Mutating an antibody Fv against an Ignicoccus PqqD family protein

The target is a PqqD family protein from Ignicoccus, possibly a single domain of it: MLRAEGEVIRVEGNKALLRKGKRKFEMGLGALLLWEAFKEGATVEEVRAQIIALTGMSRDEAERIVHEFVSIGMKSGLIVAPSP

The starting Fv was: VH: EVQLQESGPSLVKPSQTLSLTCSVTGDSTGINEFSWIRKFPGNKLEYMGYIEEDGSPNYHPSLKSRISITRDTSKNQYYLQLNSVTTEDTATYYCASENLRVWGAGTTVTVSS VL: DIVLTQSPATLSVTPGDSVSLSCRASQSVGVVLHWYQQKSHESPRLLIKYILFRPSGIPSRFSGSGSGTDFTLSINSVETEDFGMYFCQQELSAPYTFGGGTKLEIK

This is the structural model for those sequences.
Amino acid sequence: MLRAEGEVIRVEGNKALLRKGKRKFEMGLGALLLWEAFKEGATVEEVRAQIIALTGMSRDEAERIVHEFVSIGMKSGLIVAPSP
Amino acid sequence: EVQLQESGPSLVKPSQTLSLTCSVTGDSTGINEFSWIRKFPGNKLEYMGYIEEDGSPNYHPSLKSRISITRDTSKNQYYLQLNSVTTEDTATYYCASENLRVWGAGTTVTVSS
Amino acid sequence: DIVLTQSPATLSVTPGDSVSLSCRASQSVGVVLHWYQQKSHESPRLLIKYILFRPSGIPSRFSGSGSGTDFTLSINSVETEDFGMYFCQQELSAPYTFGGGTKLEIK
């Protein structure tokens, strides 16, 4: 199970500004949607299903997109694994 | 963890200035904006505006000439001023934060002679 | 300003019914569309964020769908505590706007 951390400062046009502690992040609305999907805690499988339902993209495309987002998010600290 | 409470007069006369306070308690360290929303009789909601962490306000264009949203960070208080009120400003006023995840209880203001 | 039009204005149902509430935007709001519930004498409560995400504590009988300009809030098997007002809100473009609301009432 993975969880999104940080807060949305604002959304304007096609961009979102987020904050975690003193660090700020700018992302597109697609990335924001993925981040919000993890906000209350979720597995990659659950988020993939939600994105497929919302967009109609193929399972393979959704898997690639979610995997890439999680990889980047975990490196930046916007996505974390909970402690055991 | 954050709690919001509106306070101010329940009755204001036409042409006067409506002044409301939002008091913040609890842990506010992650909050980036405070918003004012009002609900008219008939259940219509209006997003009046917000103030960002740095003190920058953003106002609904229809209110821009007579609204002021300000703050006092030392008191953890946020303020709404609405000048030149009419009976059409009668509403329940809410403050909110955390992108409208947290709302105050609301305060009803009647504008009447 | 982006106008959000909610329909129907009033929806009369019996507990146990499943219902859908509509929100249509005058121009695309992308995914930045939220739903609020307000019961009598209470403050609004965030129900759904970004079309489909339920905050913690929101029952699973509430779900959202849609995209662009057409959005739906669904309530599967309405319970007596669900009666009240429902509002959609867009937060893509200032000024941020709410729909006119749908009143869910007992038949």

The target site comprises strand residues E7 to V11, R19 and K24, loop residues G13 and E40, and a helical surface including L29, L32, L33, E36, A37 and L54. Every structure and outcome here was computed, and none was measured. Numbering is sequential along each chain. The starting design, which could not be placed reliably on the target, was the first running best.

1. Light-chain V31->I/P55->E, in CDR-L1 and CDR-L2, ranked lower than the start. The mutations added a little hydrophobic bulk and replaced a rigid proline with an acid. Neither design had a dependable binding mode, so contacts could not explain the difference.

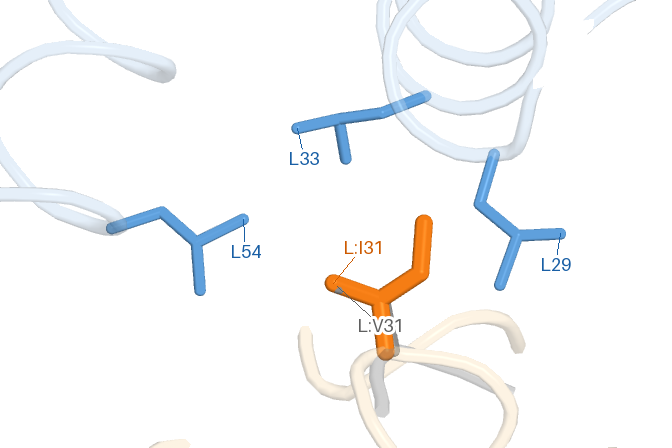
Light-chain V31->I with target L29, L33 and L54, the old side chain in gray, the new one in orange and target residues in blue. Throughout, dashed lines are the polar contacts of just the one model drawn; only those that persist from model to model count as bonds in the text.

2. Light-chain V31->R/Y50->K, in the same two loops, also ranked worse. Long, positive side chains replaced a small hydrophobe and an aromatic ring. The placement stayed uncertain, leaving no contacts to interpret.

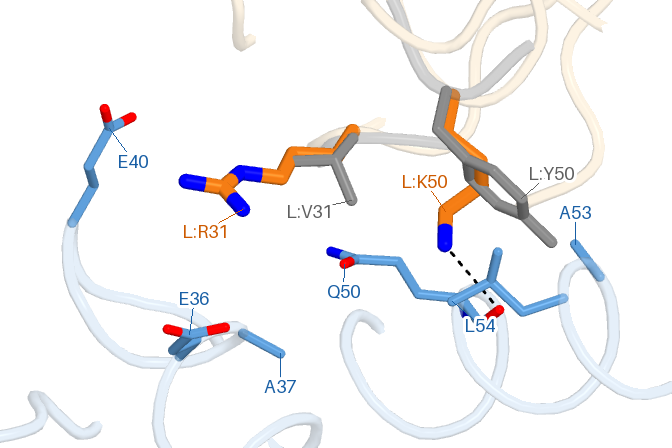
Light-chain V31->R/Y50->K with target E36, E40 and L54, the old binder overlaid on the new pose.

3. With heavy-chain N32->R (CDR-H1) / light-chain I51->R (CDR-L2), predicted affinity decreased. This pair of added positive charges also left the binding mode unresolved, and the start remained the running best.

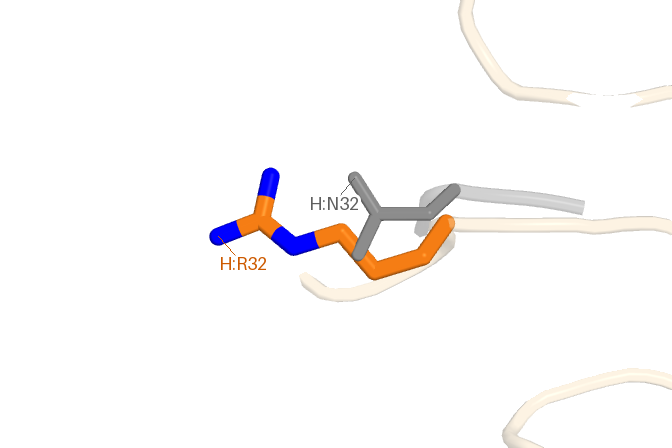
Heavy-chain N32->R, the old binder overlaid on the new pose, with no target residue near enough to draw.

4. Heavy-chain N32->D/E53->D, in CDR-H1 and CDR-H2, ranked higher and became the running best. A credible complex now appeared: heavy-chain D32 lay against target I9 and R19 and formed a salt bridge with R19, while heavy-chain D53 paired with target K24. One mutation added a negative charge and the other shortened an existing acid. Short carboxylates plausibly suit these basic strand residues, though the two effects could not be separated.

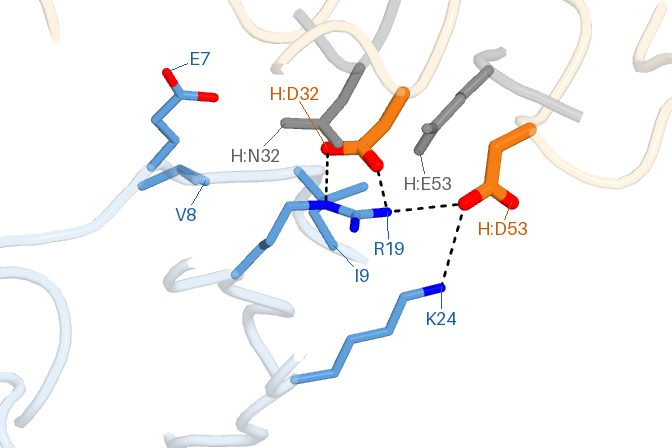
Heavy-chain N32->D/E53->D with target I9, R19 and K24.

5. Heavy-chain N99->D (CDR-H3) / light-chain V31->F (CDR-L1) gave a large predicted loss. Heavy-chain N99 had grazed target V8 and I9, and light-chain V31 had rested on target L33. The mutant could no longer be placed with confidence. Either a charge beside hydrophobic residues or a bulkier side chain against the helix could have contributed.

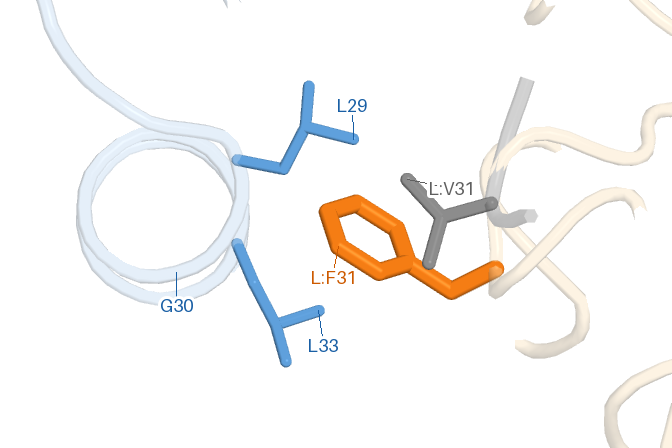
Light-chain V31->F with target L29, G30 and L33.

6. Predicted affinity was lower for heavy-chain E33->A (CDR-H1) / light-chain S56->T (CDR-L2). Heavy-chain E33 had contacted target I9 and formed a salt bridge with target R10, while light-chain S56 had a backbone hydrogen bond to target E40. The binding mode became uncertain. Alanine gives up both charge and reach, a plausible cost, but the threonine may also have mattered.

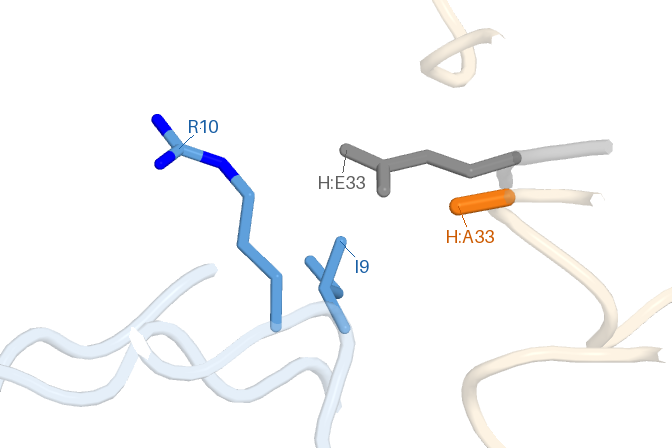
Heavy-chain E33->A with target I9 and R10.

7. Light-chain V31->I/F53->M ranked far worse. In the running best, light-chain V31 met target L33, and the ring of F53 in CDR-L2 lay over target E36 and A37. No reliable complex remained. A flexible methionine may cover that helical surface less well than a flat ring, although the isoleucine was not tested separately.

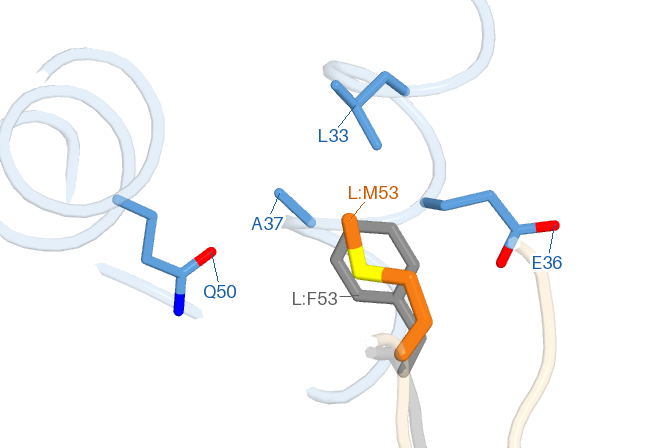
Light-chain F53->M with target L33, E36 and A37.

8. Heavy-chain D32->W / light-chain V31->M brought a predicted loss. Both the aspartate's contacts with target I9 and R19 and the valine's contact with target L33 gave way to an unresolved placement. Tryptophan cannot form the salt bridge to R19, which makes it a reasonable suspect.

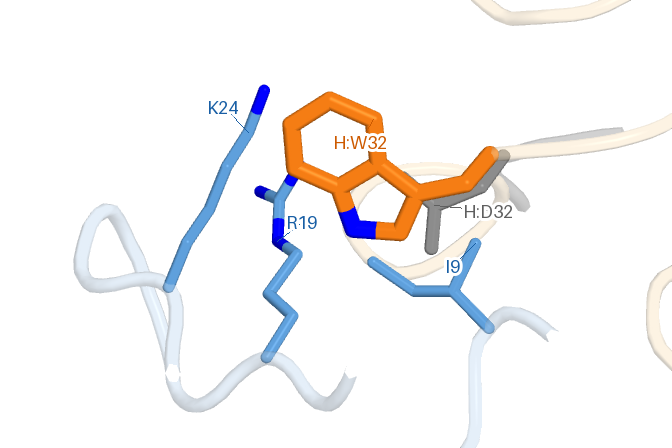
Heavy-chain D32->W with target I9, R19 and K24.

9. Heavy-chain G30->S/N99->D ranked lower. Heavy-chain G30, in CDR-H1, had no consistent contact, and N99 only brushed target V8 and I9, yet the mutant lost its defined binding mode. Such thin contacts explained little, but N99->D had now appeared in two lower-ranking mutants.

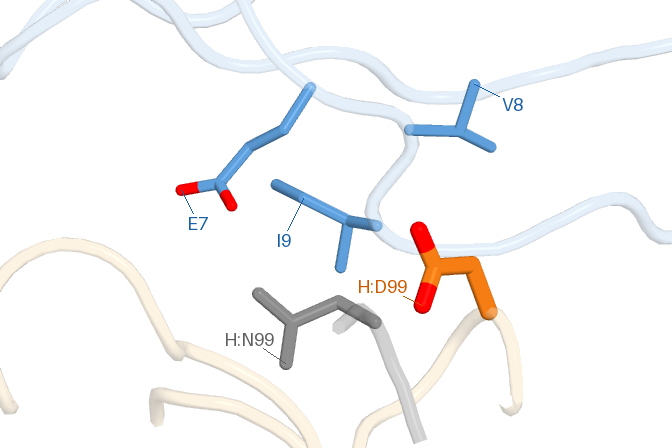
Heavy-chain N99->D with target E7, V8 and I9.

10. Heavy-chain G30->S / light-chain L52->V left predicted affinity about the same, and the running best was kept. The serine made a backbone hydrogen bond to target R19. In CDR-L2, the leucine's glancing contact with target Q50 became an equally faint one between valine and target L54. Since G30->S was tolerated here, N99->D looked the likelier cause of the previous loss.

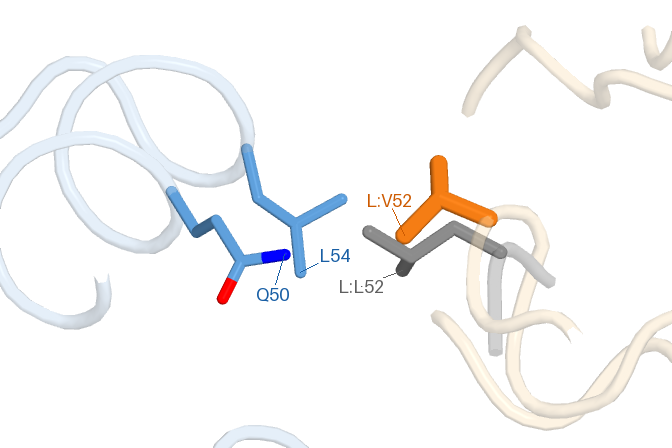
Light-chain L52->V with target Q50 and L54.

11. For light-chain Y50->G/F53->Y, predicted affinity decreased sharply. These CDR-L2 rings had covered much of the site, Y50 against target V11, L32 and E36, and F53 against target E36 and A37. The mutant's placement was unreliable. Removing a whole ring probably cost more than adding a hydroxyl, though neither change was isolated.

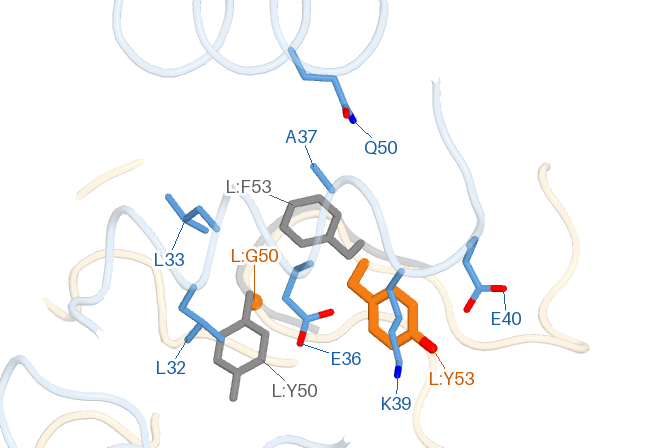
Light-chain Y50->G/F53->Y with target L32, E36 and A37, the mutant overlaid on the earlier design's pose.

12. Heavy-chain E33->L/E52->D produced a predicted gain and was carried forward. Heavy-chain L33 gave up the glutamate's salt bridge to target R10 but nestled against both I9 and R10. In CDR-H2, E52 had leaned on and paired with target R10 while sitting near the like charge of target E12. The shorter D52 kept the salt bridge without that close approach. One acid thus seemed enough for R10, and the earlier alanine may have lacked bulk more than charge.

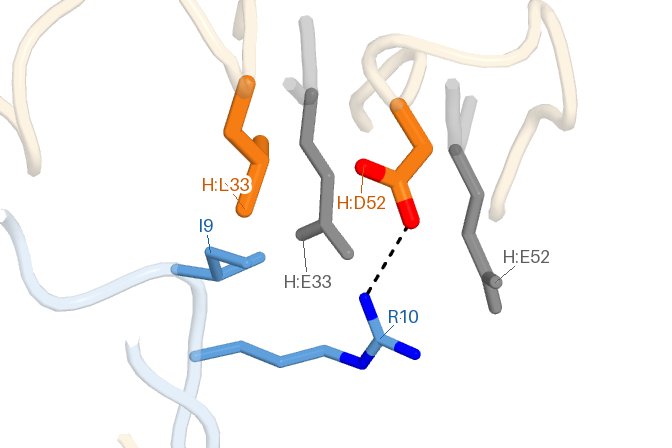
Heavy-chain E33->L/E52->D with target I9 and R10.

13. Heavy-chain T29->E/N99->D ranked worse than the new running best. Position 29, in CDR-H1, had no lasting contact as either residue. Heavy-chain D99 lost the asparagine's faint contacts with target V8 and I9, and heavy-chain D32 came away from I9. Every mutant carrying N99->D ranked lower, perhaps because an acid is unwelcome beside these hydrophobic residues and target E7.

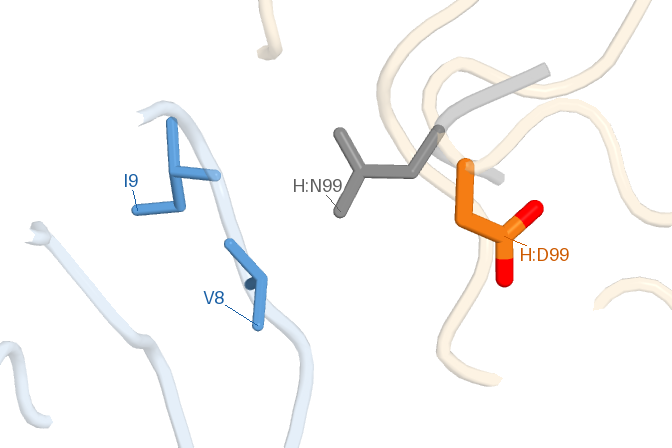
Heavy-chain N99->D with target V8 and I9.

14. Predicted affinity increased with heavy-chain E98->P (CDR-H3) / light-chain Y96->Q (CDR-L3), and both were kept. The glutamate had no regular contact and the proline just reached target E7, while the glutamine lost the tyrosine's marginal contact with target V11. Elsewhere, light-chain I51 settled against target L54 and light-chain E91 against target V11. The benefit may have been indirect, through loop shape or the removal of an acid near E7.

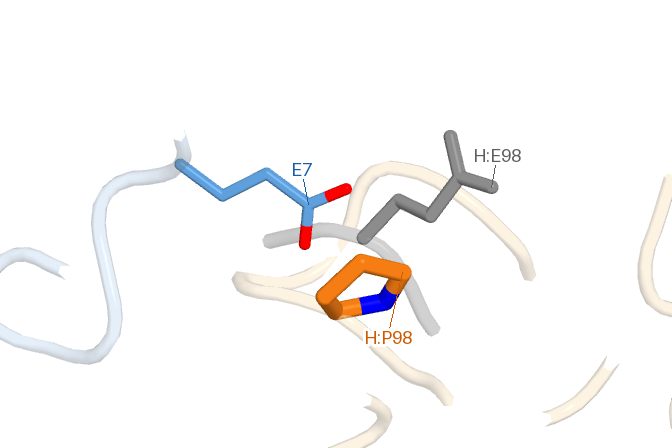
Heavy-chain E98->P with target E7.

15. Heavy-chain L33->M / light-chain V31->F ranked better and became the running best. The methionine retained the leucine's contacts with target I9 and R10. Light-chain V31 had touched target L33 and L54, whereas F31 lay against L29 and L33, a natural setting for a hydrophobic ring. Light-chain F53 also took over a contact with target L33 from light-chain Y50. The large loss in mutant 5 may therefore have come from N99->D or from the earlier background.

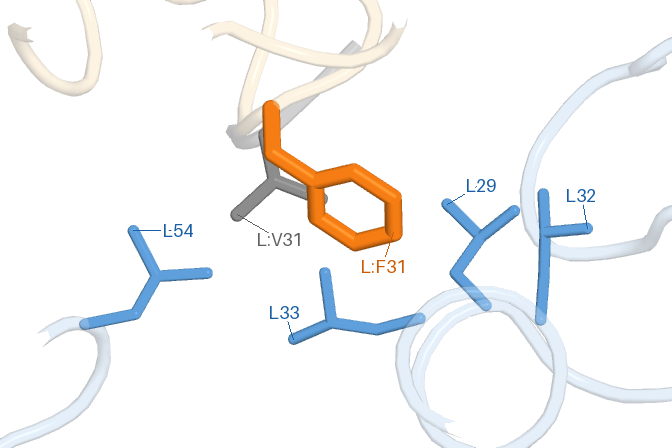
Light-chain V31->F with target L29, L32, L33 and L54.

16. Light-chain E91->R/L92->Y, both in CDR-L3, ranked much lower. Light-chain E91 had rested against target V11 and hydrogen-bonded to its backbone, but the arginine only skimmed it. Light-chain L92 had brushed target G13 and L29, and Y92 made a backbone-to-backbone hydrogen bond with G13. Heavy-chain N99 gained contact with target V8, while heavy-chain D32 lost target I9 and heavy-chain M33 lost its contact with target R10. The new contacts apparently did not compensate, perhaps because arginine cannot accept a hydrogen bond as glutamate does.

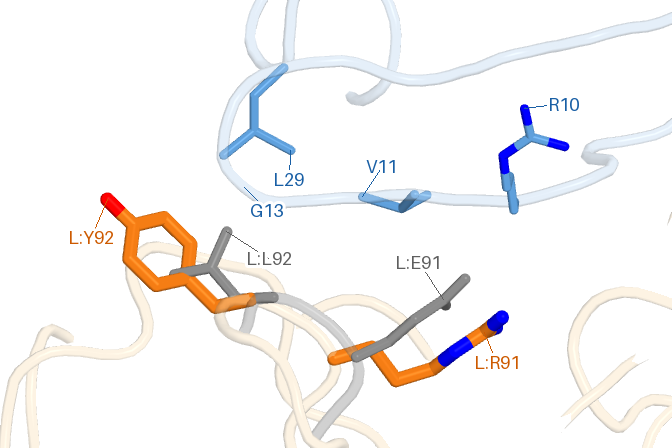
Light-chain E91->R/L92->Y with target R10, V11, G13 and L29.

Mutant 15 was the best overall, ranking far higher than the start with a moderately confident predicted interface. It carried heavy-chain N32->D/E33->M/E52->D/E53->D/E98->P and light-chain V31->F/Y96->Q.

Its sequence was: VH: EVQLQESGPSLVKPSQTLSLTCSVTGDSTGIDMFSWIRKFPGNKLEYMGYIDDDGSPNYHPSLKSRISITRDTSKNQYYLQLNSVTTEDTATYYCASPNLRVWGAGTTVTVSS VL: DIVLTQSPATLSVTPGDSVSLSCRASQSVGFVLHWYQQKSHESPRLLIKYILFRPSGIPSRFSGSGSGTDFTLSINSVETEDFGMYFCQQELSAPQTFGGGTKLEIK

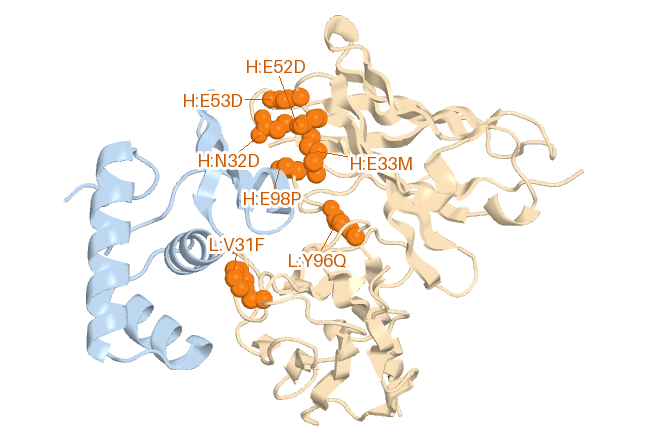
The final complex, with the target in pale blue, the binder in pale orange and side chains that differ from the start as orange spheres.

On the target's strands, the predictions favor short acids at heavy-chain 32, 52 and 53, facing R19, R10 and K24 respectively. Heavy-chain 33 appears to suit a sizeable hydrophobe, methionine or leucine, against target I9 and R10. In the final model, heavy-chain Y50 also lay against target R10, and heavy-chain R101 paired with target E7.

On the helices, the predictions favor aromatic rings: light-chain F31, Y50 and F53 together covered target L29, L32, L33, E36 and A37. Light-chain K49 paired with target E36, light-chain L52 met target L54, and light-chain E91 bonded to the backbone of target V11.

The changes to avoid are aspartate at heavy-chain 99, loss of the acid at heavy-chain 32 or light-chain 91, alanine at heavy-chain 33, and removal of the CDR-L2 rings. All mutations came in pairs, so each single-position preference remains an inference.